# Antibody variants against a bacterial carrier domain-containing protein

The target was a bacterial carrier domain-containing protein: MNKQHVIDDLYLIMKDDMQLPHMDQFHANARLNQDLYLDSVQFLQLLLNLELKKGYNIPDDALSGEAFVSVDSLAEFLLSLQQEAV

The starting antibody Fv, with its heavy chain (HC) and light chain (LC) each numbered sequentially: VH: QVQLQQSGPRLVRPSQTLSLTCAISGDSVSSTSVEWSWIRQSPSRGLEWLGRTRYRGSWYNDYAVSVKSRITVNPDTSRNQFTLQLNSVTPEDTALYYCARVTYGGGTYFPMFDYWGQGTLVTVSS VL: QSALTQPASVSGSPGQSITISCTGTSSLRRAMLLVSWYQQHPDKAPKVLLYRVSKRASGVSSRFSGSKSGNTASLTISGLQAEDQADYHCSSVNLETVSVFGGGTKLTVL

Predicted complex (target, then binder):
Amino acid sequence: MNKQHVIDDLYLIMKDDMQLPHMDQFHANARLNQDLYLDSVQFLQLLLNLELKKGYNIPDDALSGEAFVSVDSLAEFLLSLQQEAV
Amino acid sequence: QVQLQQSGPRLVRPSQTLSLTCAISGDSVSSTSVEWSWIRQSPSRGLEWLGRTRYRGSWYNDYAVSVKSRITVNPDTSRNQFTLQLNSVTPEDTALYYCARVTYGGGTYFPMFDYWGQGTLVTVSS
Amino acid sequence: QSALTQPASVSGSPGQSITISCTGTSSLRRAMLLVSWYQQHPDKAPKVLLYRVSKRASGVSSRFSGSKSGNTASLTISGLQAEDQADYHCSSVNLETVSVFGGGTKLTVL
Repeated sequence: MNKQHVIDDLYLIMKDDMQLPHMDQFHANARLNQDLYLDSVQFLQLLLNLELKKGYNIPDDALSGEAFVSVDSLAEFLLSLQQEAV
Repeated sequence: QVQLQQSGPRLVRPSQTLSLTCAISGDSVSSTSVEWSWIRQSPSRGLEWLGRTRYRGSWYNDYAVSVKSRITVNPDTSRNQFTLQLNSVTPEDTALYYCARVTYGGGTYFPMFDYWGQGTLVTVSS
Repeated sequence: QSALTQPASVSGSPGQSITISCTGTSSLRRAMLLVSWYQQHPDKAPKVLLYRVSKRASGVSSRFSGSKSGNTASLTISGLQAEDQADYHCSSVNLETVSVFGGGTKLTVL
């Protein structure tokens, strides 16, 4: 698993499972709230879908970090969590 | 400075429609960084979130399950306001109604209701 | 019942510290990281105190602090003052209702 794999998973979940609008705006530097319009409920749904459908490990305190600004920063943060789950 | 000024009737008959208006100054109802909500308060249920409208390239609305079949929240960009309509009211809808702005601190996922209207006590009675 | 449970009332004397709890159901465990707190004086609209569990809103005294353990968020008011007498509400998100509020806690300053 690398960062691009995580970005691809984010795209598929957001587009196909969550059916979010504005997915034509999706790219690595897209800001999750300002460019993709995620609110807190949609962000929690994203994390739940990643766990249930893609098998991601996301600890309960994951939301306390400062990494949740862009697709790229979220993907990097999520990747780091999978590598720590040994 | 953001201010929310509420208006609307204070007495509504059962089966009629409750309509309230929230006028915004110091911000735009179409700001892409905030949301606009209606909340009510009663002694028996405390604070109860009812619904929101938000502009994110298009208008998106979400409503509480308990009122979803009866509620509409409408933005009005020309008057810089948003309205609540709650259809088919009963005495159980008697409450103090608030409008509020939701912001996300620093572009994060941590919402807060940072500005509230003054409140409108609506009584549903014959 | 609300998905967020608060005690109905708490009391304290001037100068003491008090803590108000807000407990979510197990389905809200991750959402408890999004908790915000509001102070409401009689006949006034609520005013935001904290968001993101512990972050103070602009202009809020450092006497107000927040924490979380498990499914329970806590608001602590230190150096209790007469003007702290008010209702206190917690809020978070719910995947079914977008936003949810606790039942509220009346703080009495003795």

None of these antibodies was made or assayed, so all structures and binding effects are computed predictions.

1. The first mutant combined HC R52Y, G57S and Y104H, and the predicted effect was neutral. HC Tyr52 hydrogen-bonded to target Asp39 where arginine had formed a salt bridge, and HC Arg54 lost its own bridge there. HC His104 gave up tyrosine's packing against that aspartate. A new hydrogen bond from HC Ser57 to target Tyr37 may have compensated. The start remained the running best.

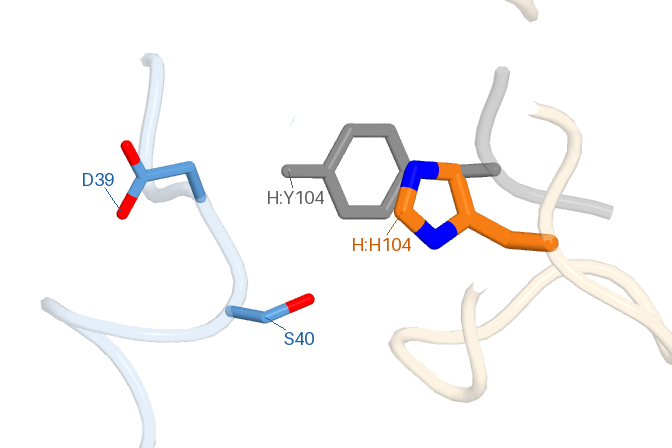
HC Y104H beside target Asp39 and Ser40, with the old side chain in gray, the new one in orange and target residues in blue. The close-ups each come from a single predicted structure, whose polar contacts are dashed; the description keeps to bonds found in a majority of the models.

2. LC R29L left the modelled interaction about as strong as before, and was not kept. The arginine had rested against target Asp60 in a salt bridge, whereas leucine found no lasting partner. That charge pair appeared dispensable.

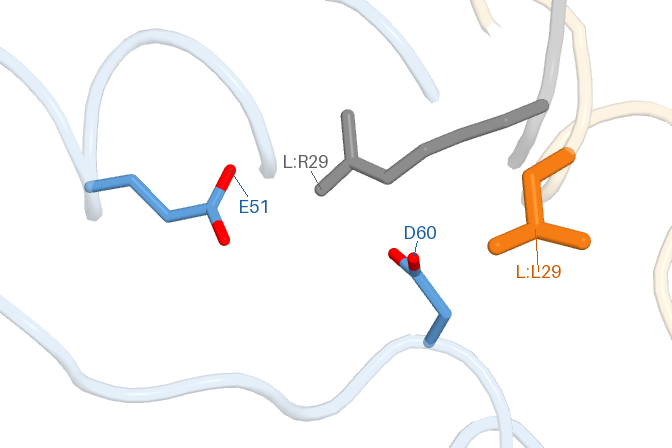
LC R29L with target Glu51 and Asp60.

3. With HC Y60W, Y104F and Y109I, the modelled interaction got stronger. HC Trp60 traded a hydrogen bond to target His22 for packing against Pro21, while HC Phe104 left target Asp39 and only grazed Asn33. HC Ile109 retained tyrosine's contacts with target Phe43 and Phe68 and added a backbone hydrogen bond to Ser40. Nearby, HC Phe110 settled against target Gly65 and Phe68, and LC Lys68 paired with target Asp61. Better nonpolar packing may explain the gain, though no single swap could be credited. This became the running best.

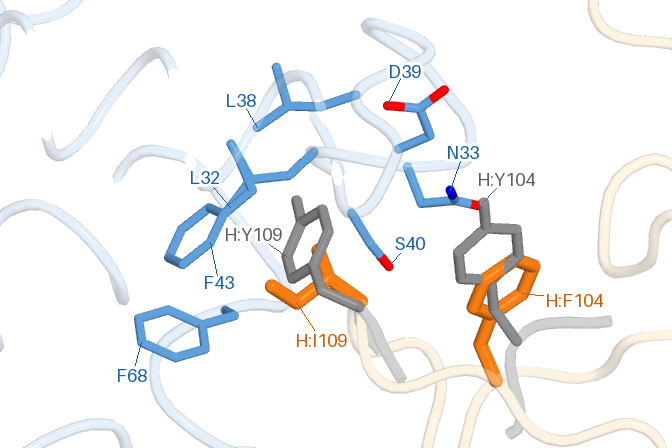
HC Y109I and Y104F among target residues including Asn33, Asp39, Phe43 and Phe68.

4. The predicted effect of HC S33D, HC R52I and LC R30T was negative, so all were dropped. HC position 33 made no lasting contact either way, but HC Ile52 lost the salt bridge to target Asp39. LC Thr30 still touched target Leu44, yet lacked arginine's bridges to Glu51 and Asp60, its packing with Leu47 and its hydrogen bond to the Ile58 backbone. Removing positive charges from these acidic sites was the likely cost.

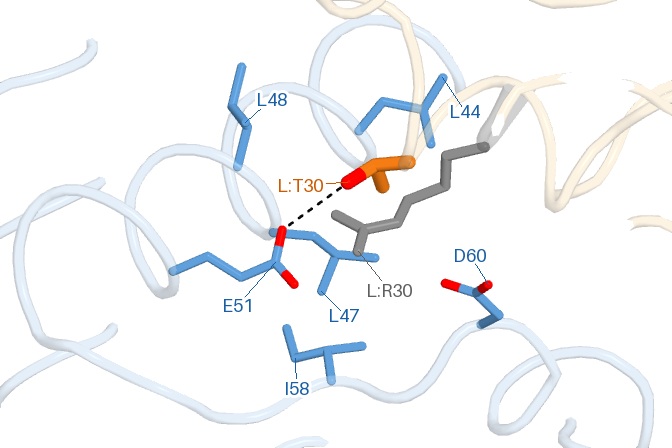
LC R30T with target Leu44, Leu47, Glu51, Ile58 and Asp60.

5. HC R56S had a neutral predicted effect, and the running best stood. Serine lay against target Tyr37 as arginine had, and made a backbone hydrogen bond to target His22. A long, charged side chain seemed unnecessary here.

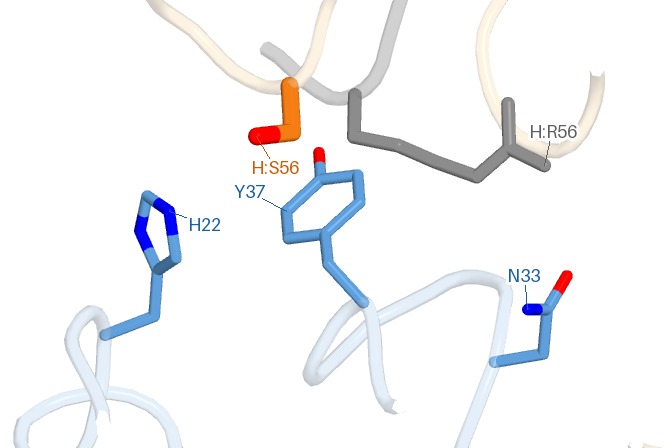
HC R56S near target His22, Asn33 and Tyr37.

6. HC F104Y restored the starting tyrosine, and the modelled interaction grew stronger. Where phenylalanine had merely brushed target Asn33, tyrosine packed against both Asn33 and Asp39, its hydroxyl presumably suiting these polar neighbors. This suggested that mutant 3 had owed its gain to the other swaps. The new running best carried HC Trp60, Tyr104 and Ile109.

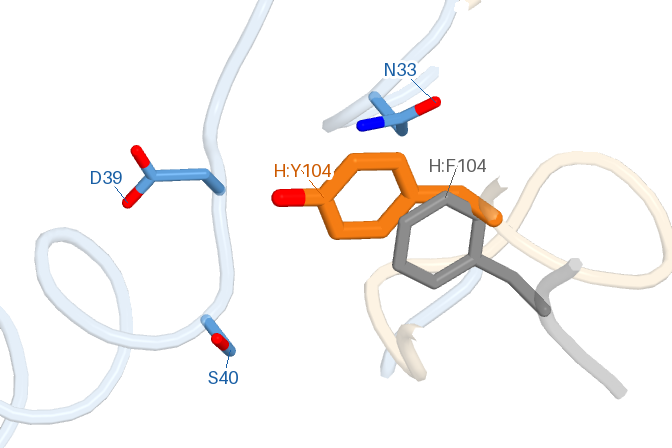
HC F104Y with target Asn33, Asp39 and Ser40.

7. After HC T32F, the modelled interaction was essentially unchanged, so threonine stayed. Both side chains in this first HC loop leaned on target Tyr37, and the larger ring found no additional partner.

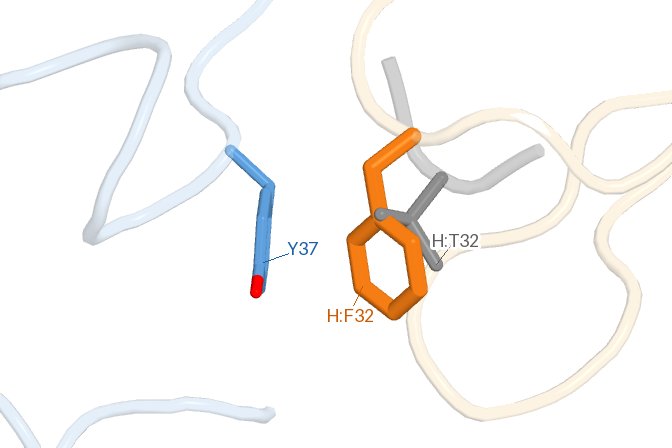
HC T32F beside target Tyr37.

8. HC P111T, in the third HC loop, was also neutral in its predicted effect and was set aside. Proline had sat against target Ser40, which threonine only skimmed, and LC Leu34 lost touch with that serine too. Looser packing here was apparently tolerated.

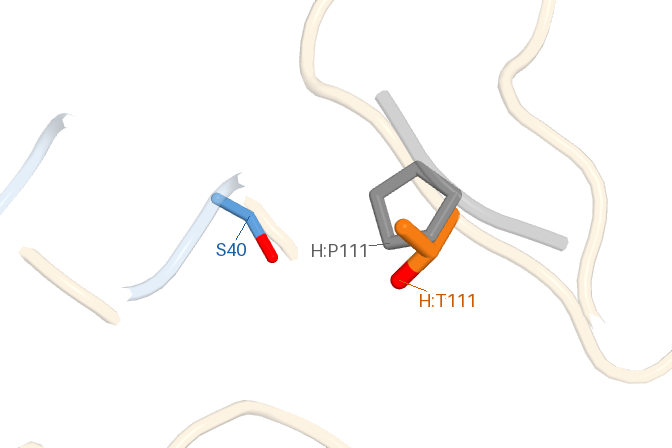
HC P111T beside target Ser40.

9. HC I109H made the modelled interaction weaker. Isoleucine had nestled against target Phe43 and Phe68. Histidine contacted target Leu32, Leu38 and Phe43, but replaced the packing against Phe68 with a hydrogen bond to its backbone. HC Tyr104 also lost target Asn33, and LC Leu34 lost target Ser40. A polar ring probably suited this greasy patch less well despite its new contacts, and isoleucine was retained.

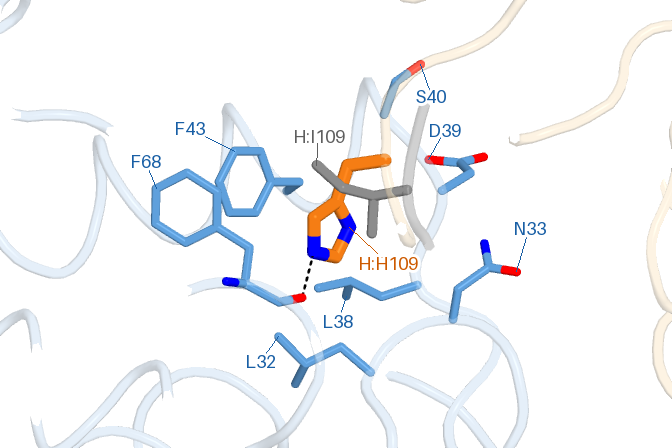
HC I109H among target Leu32, Leu38, Phe43 and Phe68.

10. For HC T108H, the predicted effect was neutral. Threonine had hardly reached target Asn33, while histidine packed and hydrogen-bonded with Asn33 and Gln34. However, HC Arg56, HC Phe110 and LC Leu34 lost contacts with target His22, Gly65 and Ser40, respectively, perhaps cancelling the benefit. The swap was not carried forward.

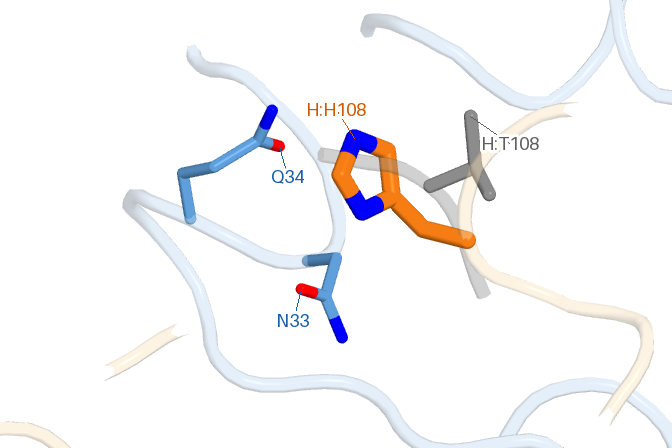
HC T108H with target Asn33 and Gln34.

11. The modelled interaction got much weaker with HC I109E, which was rejected. Glutamate lost isoleucine's packing against target Phe43 and Phe68 and made only glancing contacts, while HC Tyr104 and Phe110 slipped off target Asp39 and Gly65. A carboxylate is costly to bury among nonpolar groups, and the nearby target Asp39 may also have repelled it.

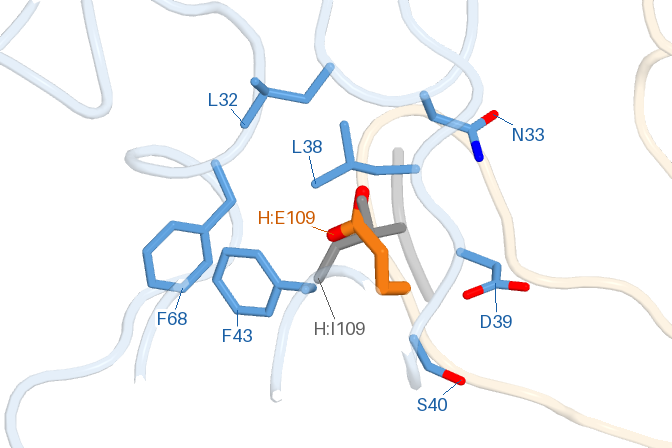
HC I109E with target residues including Asp39, Phe43 and Phe68.

12. Together, LC R30G, L33G and L95M had a strongly negative predicted effect, and none was kept. LC Gly30 lost the salt bridges to target Glu51 and Asp60, the hydrogen bond to Ile58 and the packing against Leu44, Leu47 and Leu63. LC Gly33 also let go of target Leu63. LC Met95 touched target Leu48, Asn49 and Leu52 instead of Leu44 and Gln45. Stripping side chains from the first LC loop plausibly did most of the harm, although the swaps were not tried separately.

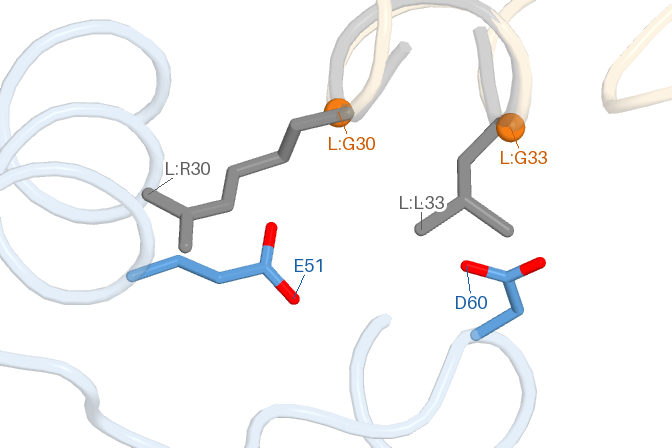
LC R30G and L33G near target Glu51 and Asp60, with the old binder laid onto the new pose.

13. LC L34F had a positive predicted effect and joined the running best. Like leucine, phenylalanine lay against target Ser40 and Leu44. LC Leu33 gained contact with target Ser64, while LC Arg30 lost target Leu44. The ring may have filled the space better, but the contacts alone did not explain the gain.

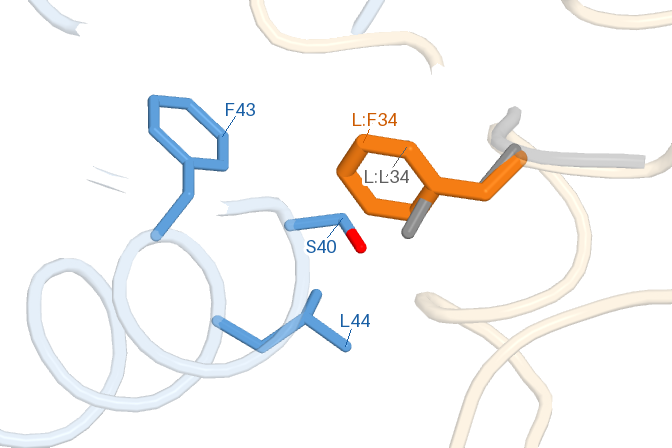
LC L34F with target Ser40, Phe43 and Leu44.

14. Combining HC Y104D, HC F110L and LC L33D made the modelled interaction far weaker. HC Asp104 lost target Asn33, HC Leu110 lost target Gly65 and Phe68, and LC Asp33 lost target Leu63, Ser64 and Phe68. The antibody shifted on the target, and HC Ile109 came away from target Phe43 and Phe68. Lost packing and added negative charge near an acidic surface could both have contributed. The running best was unchanged.

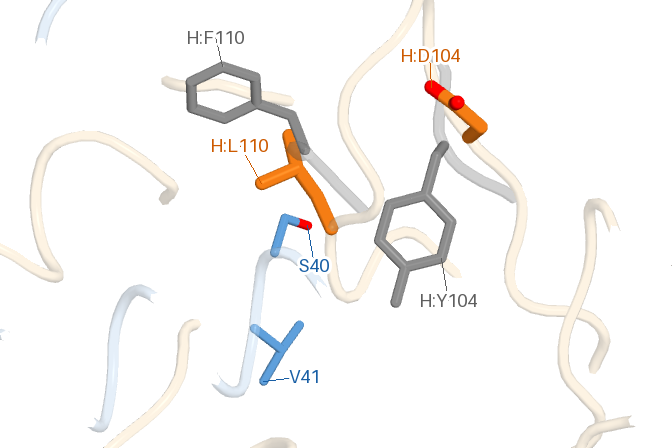
HC F110L and Y104D near target Ser40 and Val41, with the old binder laid onto the new pose.

15. With LC R52H, the modelled interaction held about level, so arginine stayed. Histidine rested on target Gly65, where arginine had only skirted Ser64 through Glu66. LC Arg29 gained a salt bridge to target Asp61, but LC Leu33 lost target Ser64 and Phe68, possibly an even trade.

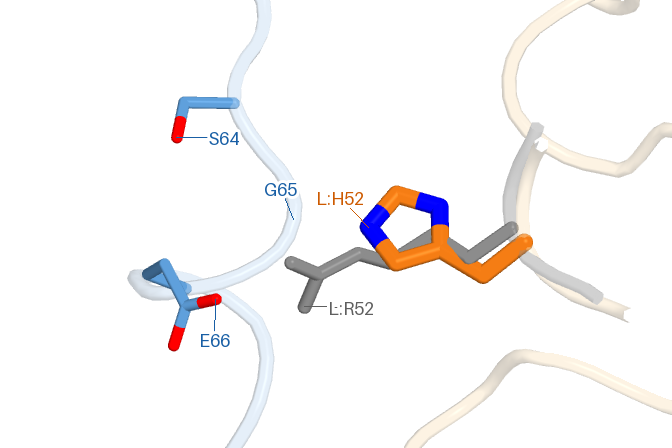
LC R52H beside target Ser64, Gly65 and Glu66.

The best design overall was mutant 13, which differed from the start by HC Y60W, HC Y109I and LC L34F. Its modelled interaction was much stronger than the start's, and its interface was predicted with moderate confidence.

Its sequence was: VH: QVQLQQSGPRLVRPSQTLSLTCAISGDSVSSTSVEWSWIRQSPSRGLEWLGRTRYRGSWWNDYAVSVKSRITVNPDTSRNQFTLQLNSVTPEDTALYYCARVTYGGGTIFPMFDYWGQGTLVTVSS VL: QSALTQPASVSGSPGQSITISCTGTSSLRRAMLFVSWYQQHPDKAPKVLLYRVSKRASGVSSRFSGSKSGNTASLTISGLQAEDQADYHCSSVNLETVSVFGGGTKLTVL

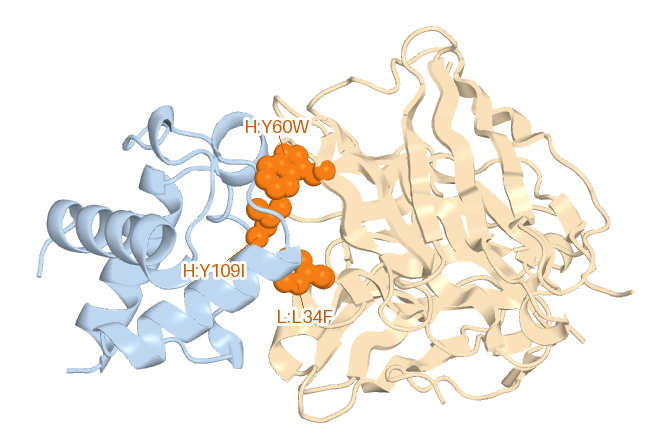
The final complex, with the target in pale blue, the antibody in pale orange and side chains that differ from the start as orange spheres.

Against this target, the predictions favored nonpolar packing flanked by positive charge. The clearest preferences were hydrophobic isoleucine at HC 109 against target Phe43 and Phe68, tyrosine over phenylalanine at HC 104 beside target Asn33, and phenylalanine over leucine at LC 34 against target Ser40 and Leu44.

Evidence from combined swaps, which was less certain, supported bulky nonpolar residues at HC 60 by target Pro21, HC 110 by target Phe68 and LC 33 by target Leu63. It also supported arginine at LC 30 for target Glu51 and Asp60, and a salt bridge or hydrogen bond from HC 52 to target Asp39.

The predictions disfavored histidine and especially glutamate at HC 109, along with combinations that trimmed the first LC loop to glycines or put aspartates at packing positions. Extra bulk at HC 32 and extra hydrogen bonds at HC 108 brought no predicted benefit.